# Antibody variants against the J domain of human DNAJA3

The target was the J domain of human mitochondrial DnaJ homolog subfamily A member 3 (DNAJA3), an Hsp70 co-chaperone. The site was mostly helical, with aromatic side chains between a lysine-rich stretch and an acidic one.

Target sequence: DYYQILGVPRNASQKEIKKAYYQLAKKYHPDTNKDDPKAKEKFSQLAEAYEVLSDEVKRKQYDAYG

Starting antibody Fv: VH: QLQLQESGPGLVKPSETLTLTCTVSGGSTDDELDQWVWIRQPPGKGLEWIGHILGGDLKFYNPSLKSRVTVSVDTSKNQFSLKLNSVAATDTALYYCARDNDDDDDEYTMIWGQGTLVTVSS VL: QSALTQPASVSGSPGQSITISCTGTSSDVGRFNSISWYQQHPGKAPELMIYKVSKRPSGVSDRFSGSKSGNTASLTISGLQAEDEADYYCSSNYLLIVWVFGGGTKLTVL

In silico complex, binder last:
Amino acid sequence: DYYQILGVPRNASQKEIKKAYYQLAKKYHPDTNKDDPKAKEKFSQLAEAYEVLSDEVKRKQYDAYG
Amino acid sequence: QLQLQESGPGLVKPSETLTLTCTVSGGSTDDELDQWVWIRQPPGKGLEWIGHILGGDLKFYNPSLKSRVTVSVDTSKNQFSLKLNSVAATDTALYYCARDNDDDDDEYTMIWGQGTLVTVSS
Amino acid sequence: QSALTQPASVSGSPGQSITISCTGTSSDVGRFNSISWYQQHPGKAPELMIYKVSKRPSGVSDRFSGSKSGNTASLTISGLQAEDEADYYCSSNYLLIVWVFGGGTKLTVL
């Protein structure tokens, strides 16, 4: 669940989604987690969640059809 | 009204380090949603991203420059800076600083400084 | 080296419409609404004309519009005027991590 991946509620605003992505991206950034495949996978999951939830059209489709 | 002003040397010798500073007025450098960006433009050529800072501490760099470049923010002076090591004639360019902000409640903004010309020459 | 491809030049006559293309990948154009367009007159800093593909900042004429299809974004200028003669750059900052610019397009108004 993309909302769970970003740690935001389902009714989160775009500002809240962007802020959550920033904070988690910082935590799992390659410069702070060098050669950690677990961090790389987490970062990829964050990017996927952000791609969908940061676009209002994609978000609406995700909320309807998951 | 937010304004950005670049400062630094106009002339740098080959192999030396270029340091540029962008002074921010009418706003703050400690906003976690802002991107602080360095961009350059060689004379008569296009725009090239150098690097940027996201949320005050995450740093991203153009892969072609990554080995030579550092960006940083000094919130106590309300400034962000560019350091480019081992400069060559190909680093001659107009250097811009910029601020990108995308707030749900406000219009997206991308504000540029006026640019400062840096010439690399003996 | 630009990751976004623009034509080197376009031209048009006053009153006509022209379109400038910006082609990239699914990451920098297709999947995200991250394309911005900048106008740059000689000796001046770039100025934001379009953001998020199709949105205009306050103060920018509605003669400027943006769109995309597939991996190509487009800037359209209608009612072409002499003052529109400038260089135009597209850019993308997808995922807030990668920032790329197109190579630029010189618009000439004949």

Numbering runs sequentially along each chain, without an antibody scheme. Every structure and binding outcome here was computed, not measured.

## 1. Heavy-chain D57G and light-chain F32L

The variant with heavy-chain D57G and light-chain F32L probably bound less strongly than the starting design, as modelled, and was dropped. Asp57 in CDR-H2 had formed a salt bridge with target Lys26, and Phe32 in CDR-L1 had rested against target Glu51. Neither replacement held a steady contact, and the binder shifted. Either swap could have been responsible.

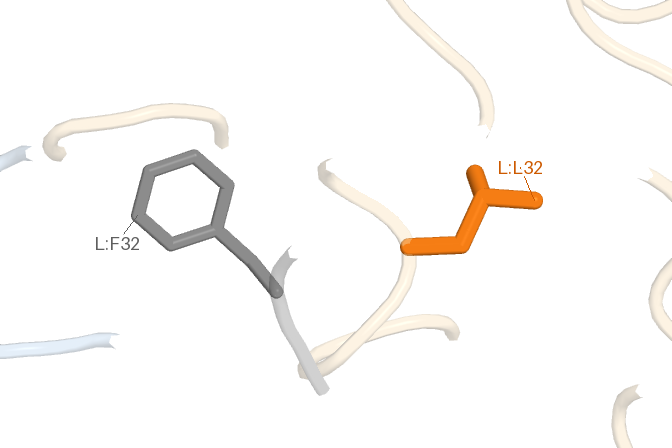
Light-chain F32L, with the old binder overlaid on the new pose, the old side chain gray and the new orange; target residues, blue in close-ups, are too distant to appear. The close-ups each come from a single predicted structure, whose polar contacts are dashed; only those that persist from model to model count as bonds in the text.

## 2. Heavy-chain L58Y

With heavy-chain L58Y in CDR-H2, the binder was predicted to match the starting design, which was retained. Leucine had lain against target Ala25, Lys26 and His29. Tyrosine lay against target Tyr22 and Lys26 and hydrogen-bonded to the lysine, apparently an even trade.

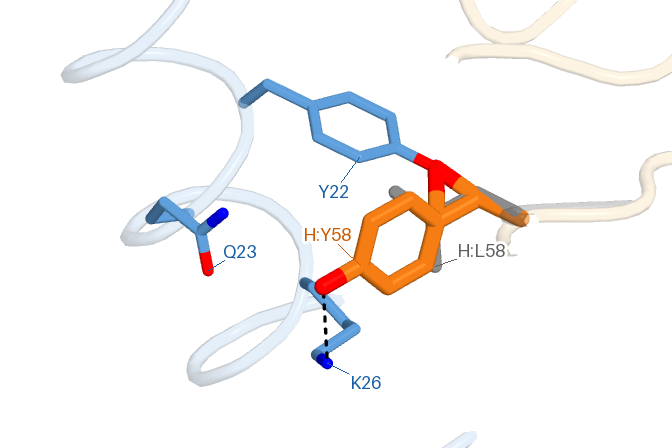
Heavy-chain L58Y near target Tyr22, Gln23 and Lys26, with the old binder overlaid on the new pose.

## 3. Light-chain L95A

The light-chain L95A variant's predicted affinity rose far above the starting design's, making it the best design so far. In CDR-L3, alanine kept leucine's contact with target Ala47 and its backbone hydrogen bond to target Tyr21, and added another to target Glu51. Heavy-chain Asp57 and Leu58 also reached target Tyr22. The smaller side chain plausibly let the loop's backbone settle more snugly.

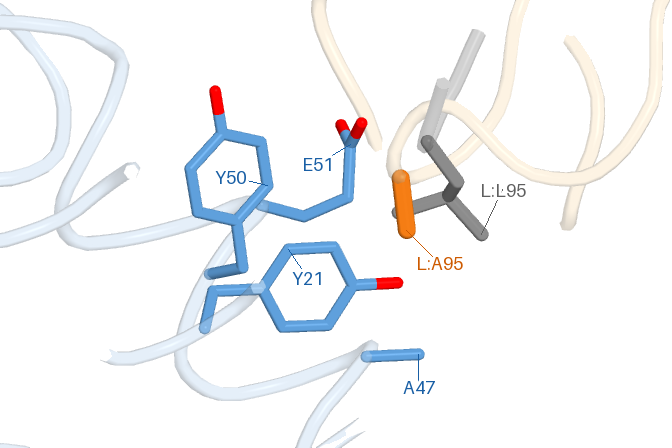
Light-chain L95A near target Tyr21, Ala47, Tyr50 and Glu51.

## 4. Light-chain Y94S

When the binder carried light-chain Y94S, its computed affinity fell, and the swap was discarded. This CDR-L3 tyrosine had covered target Ala47 and Glu51, whereas serine only grazed Glu51. The ring probably supplied a broad surface that serine could not replace.

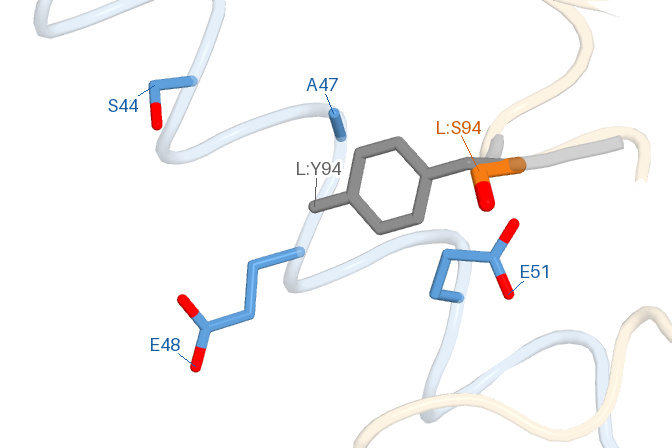
Light-chain Y94S near target Ser44, Ala47, Glu48 and Glu51.

## 5. Heavy-chain D104W and D106N

The variant with heavy-chain D104W and D106N was predicted to bind slightly more strongly than the best design so far, and both swaps were kept. Neither CDR-H3 aspartate had held a steady contact. Trp104 now leaned on target Gln14, while Asn106 stayed unengaged. That contact may have helped, but the swaps were not tested separately.

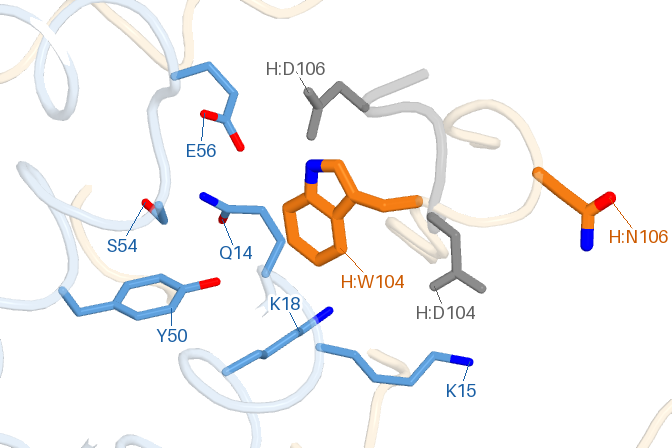
Heavy-chain D104W and D106N with target Gln14, Lys15, Lys18, Tyr50, Ser54 and Glu56.

## 6. Heavy-chain L54W

With heavy-chain L54W in CDR-H2, modelled binding matched the best design so far, and leucine stayed. Tryptophan extended the contact from target Tyr22 to Lys18 and Tyr21. However, light-chain Leu96 left target Tyr21 and heavy-chain Trp104 left target Gln14, perhaps cancelling the gain.

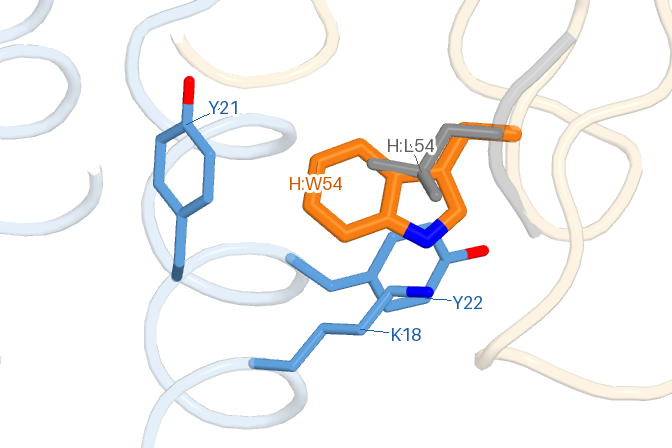
Heavy-chain L54W near target Lys18, Tyr21 and Tyr22.

## 7. Heavy-chain E32W and D57M

For heavy-chain E32W and D57M, predicted affinity stayed level, and neither swap was kept. In CDR-H1, Trp32 gave up a salt bridge to target Lys19 but spread across Lys15, Lys18, Lys19 and Tyr22. Met57 merely brushed target Tyr22 and Lys26, where aspartate had made polar bonds. Added packing may have offset the lost charge pairs.

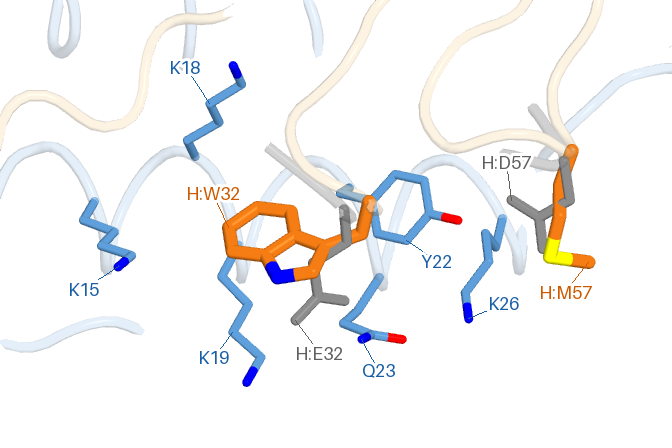
Heavy-chain E32W and D57M with target Lys15, Lys18, Lys19, Tyr22, Gln23 and Lys26.

## 8. Heavy-chain K59T and light-chain L96G

When the binder carried heavy-chain K59T and light-chain L96G, its predicted affinity fell, and both were dropped. The pose changed, and the backbone hydrogen bond from position 59 in CDR-H2 moved from target His29 to Lys26. Leu96 in CDR-L3 had nestled among target Lys18, Tyr21 and Tyr50, but glycine only skimmed Tyr22. Emptying that space may have unseated the binder, although this variant alone could not separate the swaps.

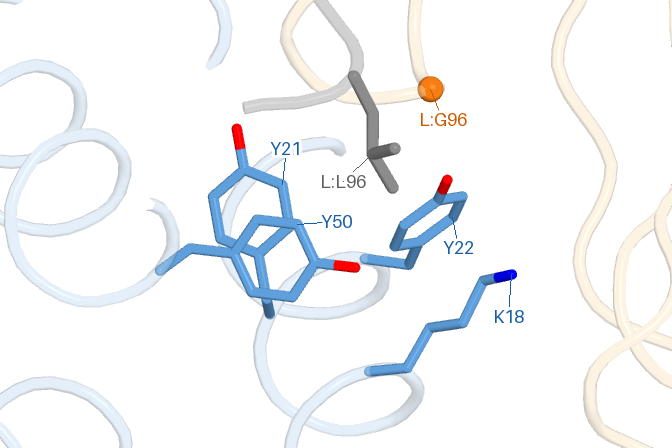
Light-chain L96G near target Lys18, Tyr21, Tyr22 and Tyr50.

## 9. Heavy-chain L33Y and light-chain L96D

The variant with heavy-chain L33Y and light-chain L96D was predicted to bind about as strongly as the best design so far and was set aside. Tyr33 in CDR-H1 preserved leucine's contacts with target Lys15 and Lys18. Asp96 left target Lys18 and Tyr21 but hydrogen-bonded to Tyr22 and Tyr50, suggesting that these tyrosines could also accommodate a polar partner.

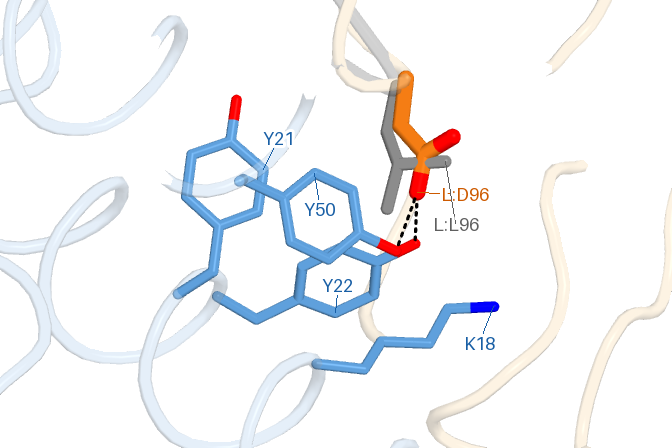
Light-chain L96D near target Lys18, Tyr21, Tyr22 and Tyr50.

## 10. Heavy-chain L54F

With heavy-chain L54F in place, the binder was predicted to fall far short of the best design so far, so leucine stayed. Phenylalanine reached beyond target Tyr22 to Lys18 and Lys19, but the pose shifted. Heavy-chain Leu33 and Gly55 lost their backbone hydrogen bonds to target Lys18 and Tyr22, respectively, which may account for the drop. Size alone could not, since tryptophan had been tolerated.

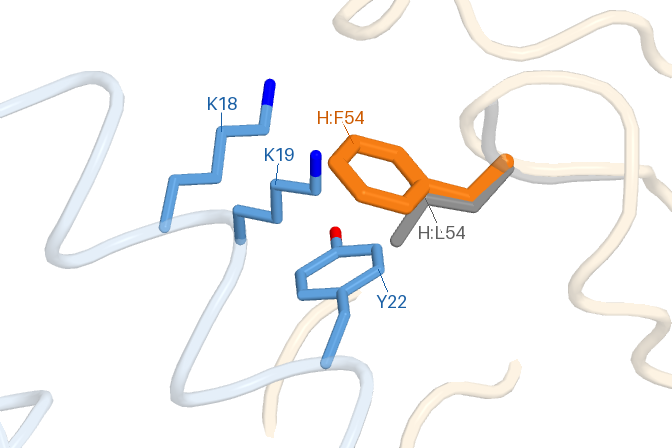
Heavy-chain L54F near target Lys18, Lys19 and Tyr22, with the old binder overlaid on the new pose.

## 11. Light-chain R31Y and A95L

For light-chain R31Y and A95L, computed affinity sank far below the best design so far, and both were discarded. Position 31 in CDR-L1 made only glancing contact before and after. In a different pose, Leu95 lost the backbone hydrogen bond to target Glu51 and moved from Ala47 to Phe43. This fitted the earlier preference for alanine, though R31Y may have contributed.

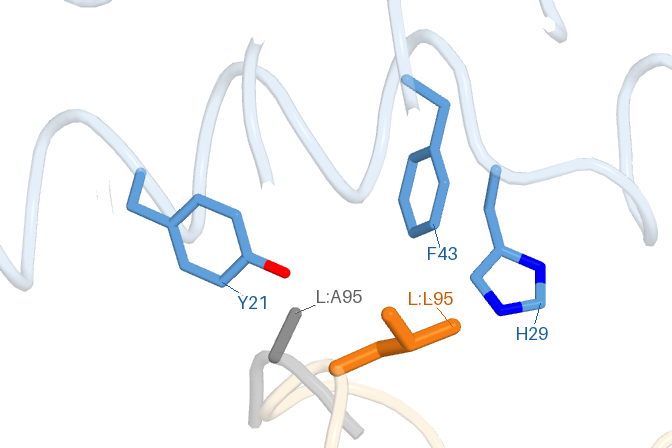
Light-chain A95L near target Tyr21, His29 and Phe43, with the old binder overlaid on the new pose.

## 12. Light-chain I97S

When the binder carried light-chain I97S, its predicted affinity held steady, and isoleucine was retained. This CDR-L3 residue had rested on target Phe43, while serine scarcely reached Phe43 or Tyr21. Either that hydrophobic contact mattered little, or gains such as a hydrogen bond from light-chain Ser34 to target Glu51 compensated.

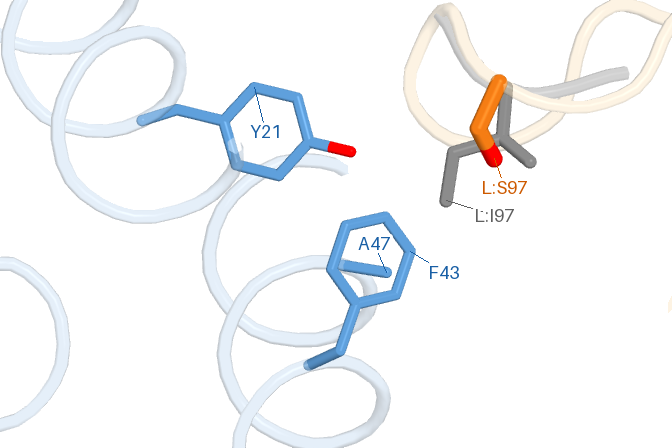
Light-chain I97S near target Tyr21, Phe43 and Ala47.

## 13. Heavy-chain K59T

The heavy-chain K59T variant, as modelled, bound about as strongly as the best design so far and was not kept. Threonine preserved the hydrogen bond to target His29, which came from the backbone. This pointed to light-chain L96G as the likely source of the loss in variant 8.

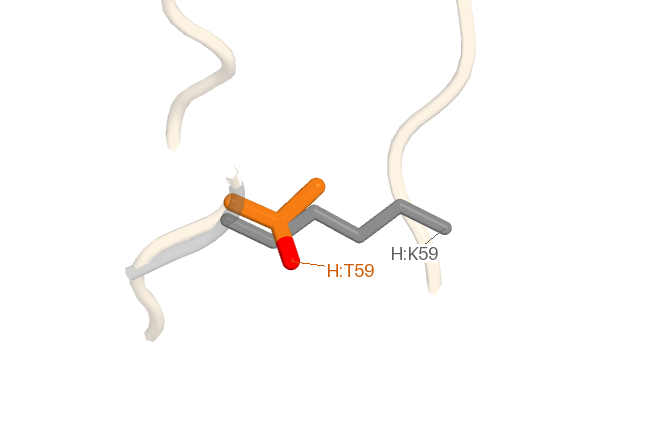
Heavy-chain K59T, with no target residue near enough to be drawn.

## 14. Light-chain S34N

With light-chain S34N in CDR-L1, the binder was predicted to match the best design so far, and serine stayed. Both small polar residues only grazed target Glu51. New hydrogen bonds from light-chain Asn33 to that glutamate brought no evident benefit.

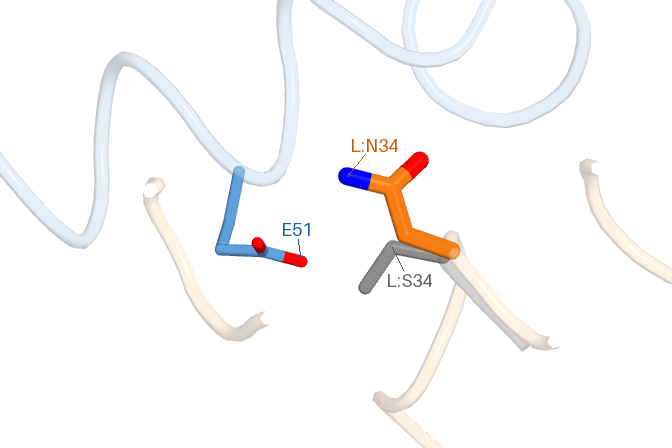
Light-chain S34N near target Glu51.

## 15. Heavy-chain L54F and light-chain A95L

For heavy-chain L54F with light-chain A95L, predicted affinity sank far below the best design so far, and the pair was dropped. Phe54 again reached target Lys18 and Lys19, and Leu95 again lacked the backbone bond to target Glu51. The binder shifted, and heavy-chain Asp57 lost its bonds to target Tyr22 and Lys26. Each residue had been disfavored separately, so both plausibly contributed.

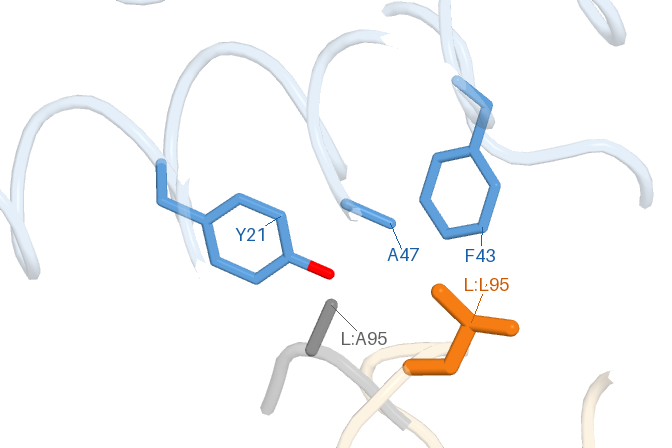
Light-chain A95L near target Tyr21, Phe43 and Ala47, with the old binder overlaid on the new pose.

## 16. Heavy-chain D57Y

When the binder carried heavy-chain D57Y, its computed affinity fell steeply, so aspartate stayed. Tyrosine lay against target Lys26 without the salt bridge or the hydrogen bond to target Tyr22. Heavy-chain Gly55 and Leu58 also lost hold of Tyr22. That wider loosening of CDR-H2 may have mattered, since methionine, paired with heavy-chain E32W, had shed aspartate's bonds without a net penalty.

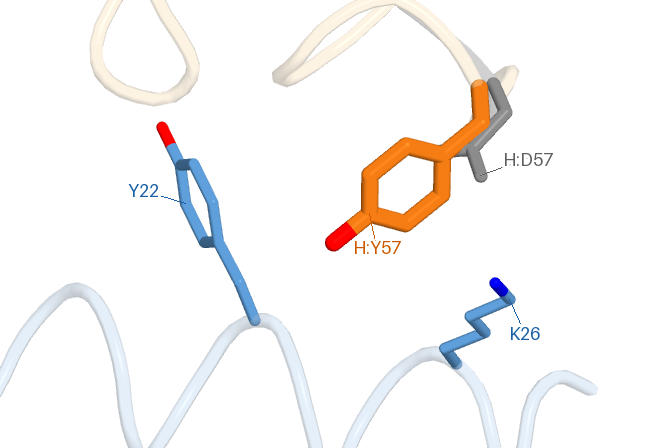
Heavy-chain D57Y near target Tyr22 and Lys26.

## 17. Light-chain G30Q and N33E

The variant with light-chain G30Q and N33E was predicted to bind about as strongly as the best design so far and was set aside. In CDR-L1, Gln30 lost glycine's backbone hydrogen bond to target Lys58. Glu33 still touched Lys58 but lost asparagine's hydrogen bond to target Asp55. The contacts did not explain why these losses were tolerated.

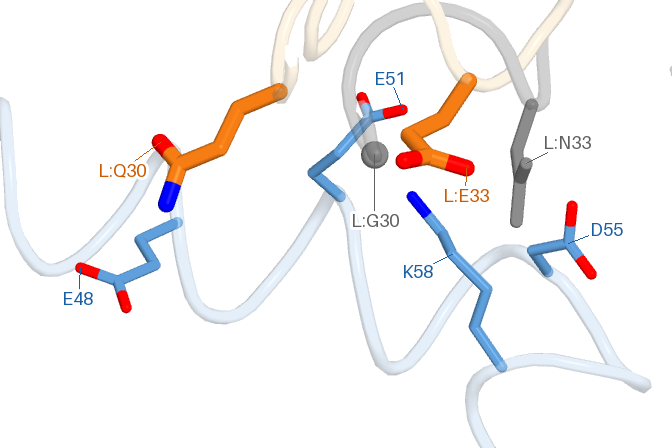
Light-chain G30Q and N33E with target Glu48, Glu51, Asp55 and Lys58.

## 18. Heavy-chain L33W

With heavy-chain L33W in place, the binder was predicted to narrowly outbind the best design so far, and the swap was kept. Like leucine, tryptophan lay against target Lys15 and Lys18, with a backbone hydrogen bond to Lys18. Heavy-chain Asp105 also settled against target Lys15. The broad indole ring may have covered the lysines' long side chains a little better.

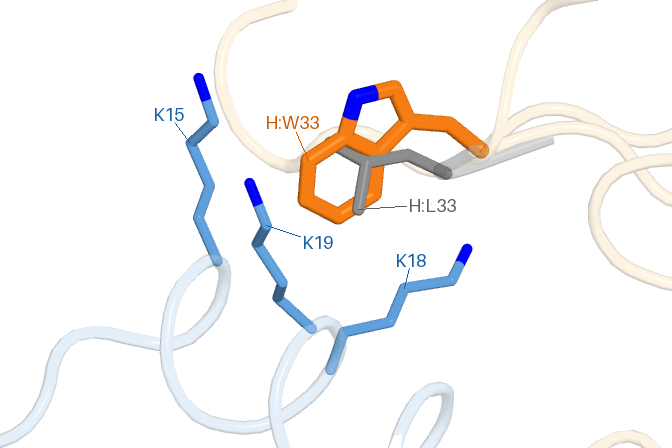
Heavy-chain L33W near target Lys15, Lys18 and Lys19.

## The best design and what the target favored

Best design overall: VH: QLQLQESGPGLVKPSETLTLTCTVSGGSTDDEWDQWVWIRQPPGKGLEWIGHILGGDLKFYNPSLKSRVTVSVDTSKNQFSLKLNSVAATDTALYYCARDNDDWDNEYTMIWGQGTLVTVSS VL: QSALTQPASVSGSPGQSITISCTGTSSDVGRFNSISWYQQHPGKAPELMIYKVSKRPSGVSDRFSGSKSGNTASLTISGLQAEDEADYYCSSNYALIVWVFGGGTKLTVL

It combined light-chain L95A with heavy-chain L33W, D104W and D106N. It was predicted to bind far better than the starting design, with moderate confidence in the modelled interface.

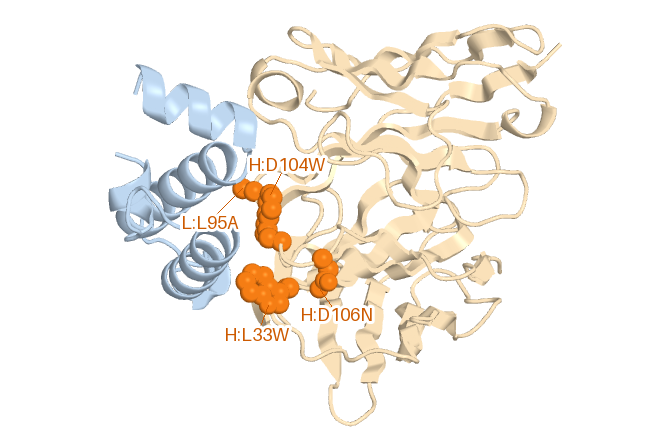
The final complex, with the target pale blue, the binder pale orange and side chains that differ from the start as orange spheres.

The predictions favored an interface built on CDR-L3 and CDR-H2. In the light chain, they preferred a small alanine at 95, its backbone bonded to target Tyr21 and Glu51, beside a broad tyrosine at 94. Light-chain position 96 seemed to need a side chain that engaged the target's tyrosines: leucine served, as did aspartate alongside heavy-chain L33Y.

In the heavy chain, they favored Leu54 against target Tyr22 and an acidic Asp57 facing target Lys26. Tryptophan at heavy-chain 33, over the target's lysines, added a little, as did the D104W and D106N pair.

The residues to avoid, by these predictions, were serine at 94, leucine at 95 and probably glycine at 96 in the light chain, and phenylalanine at 54 and tyrosine at 57 in the heavy chain. Reaching more of the target did not reliably help, and the steepest predicted losses all came with broken backbone hydrogen bonds to it.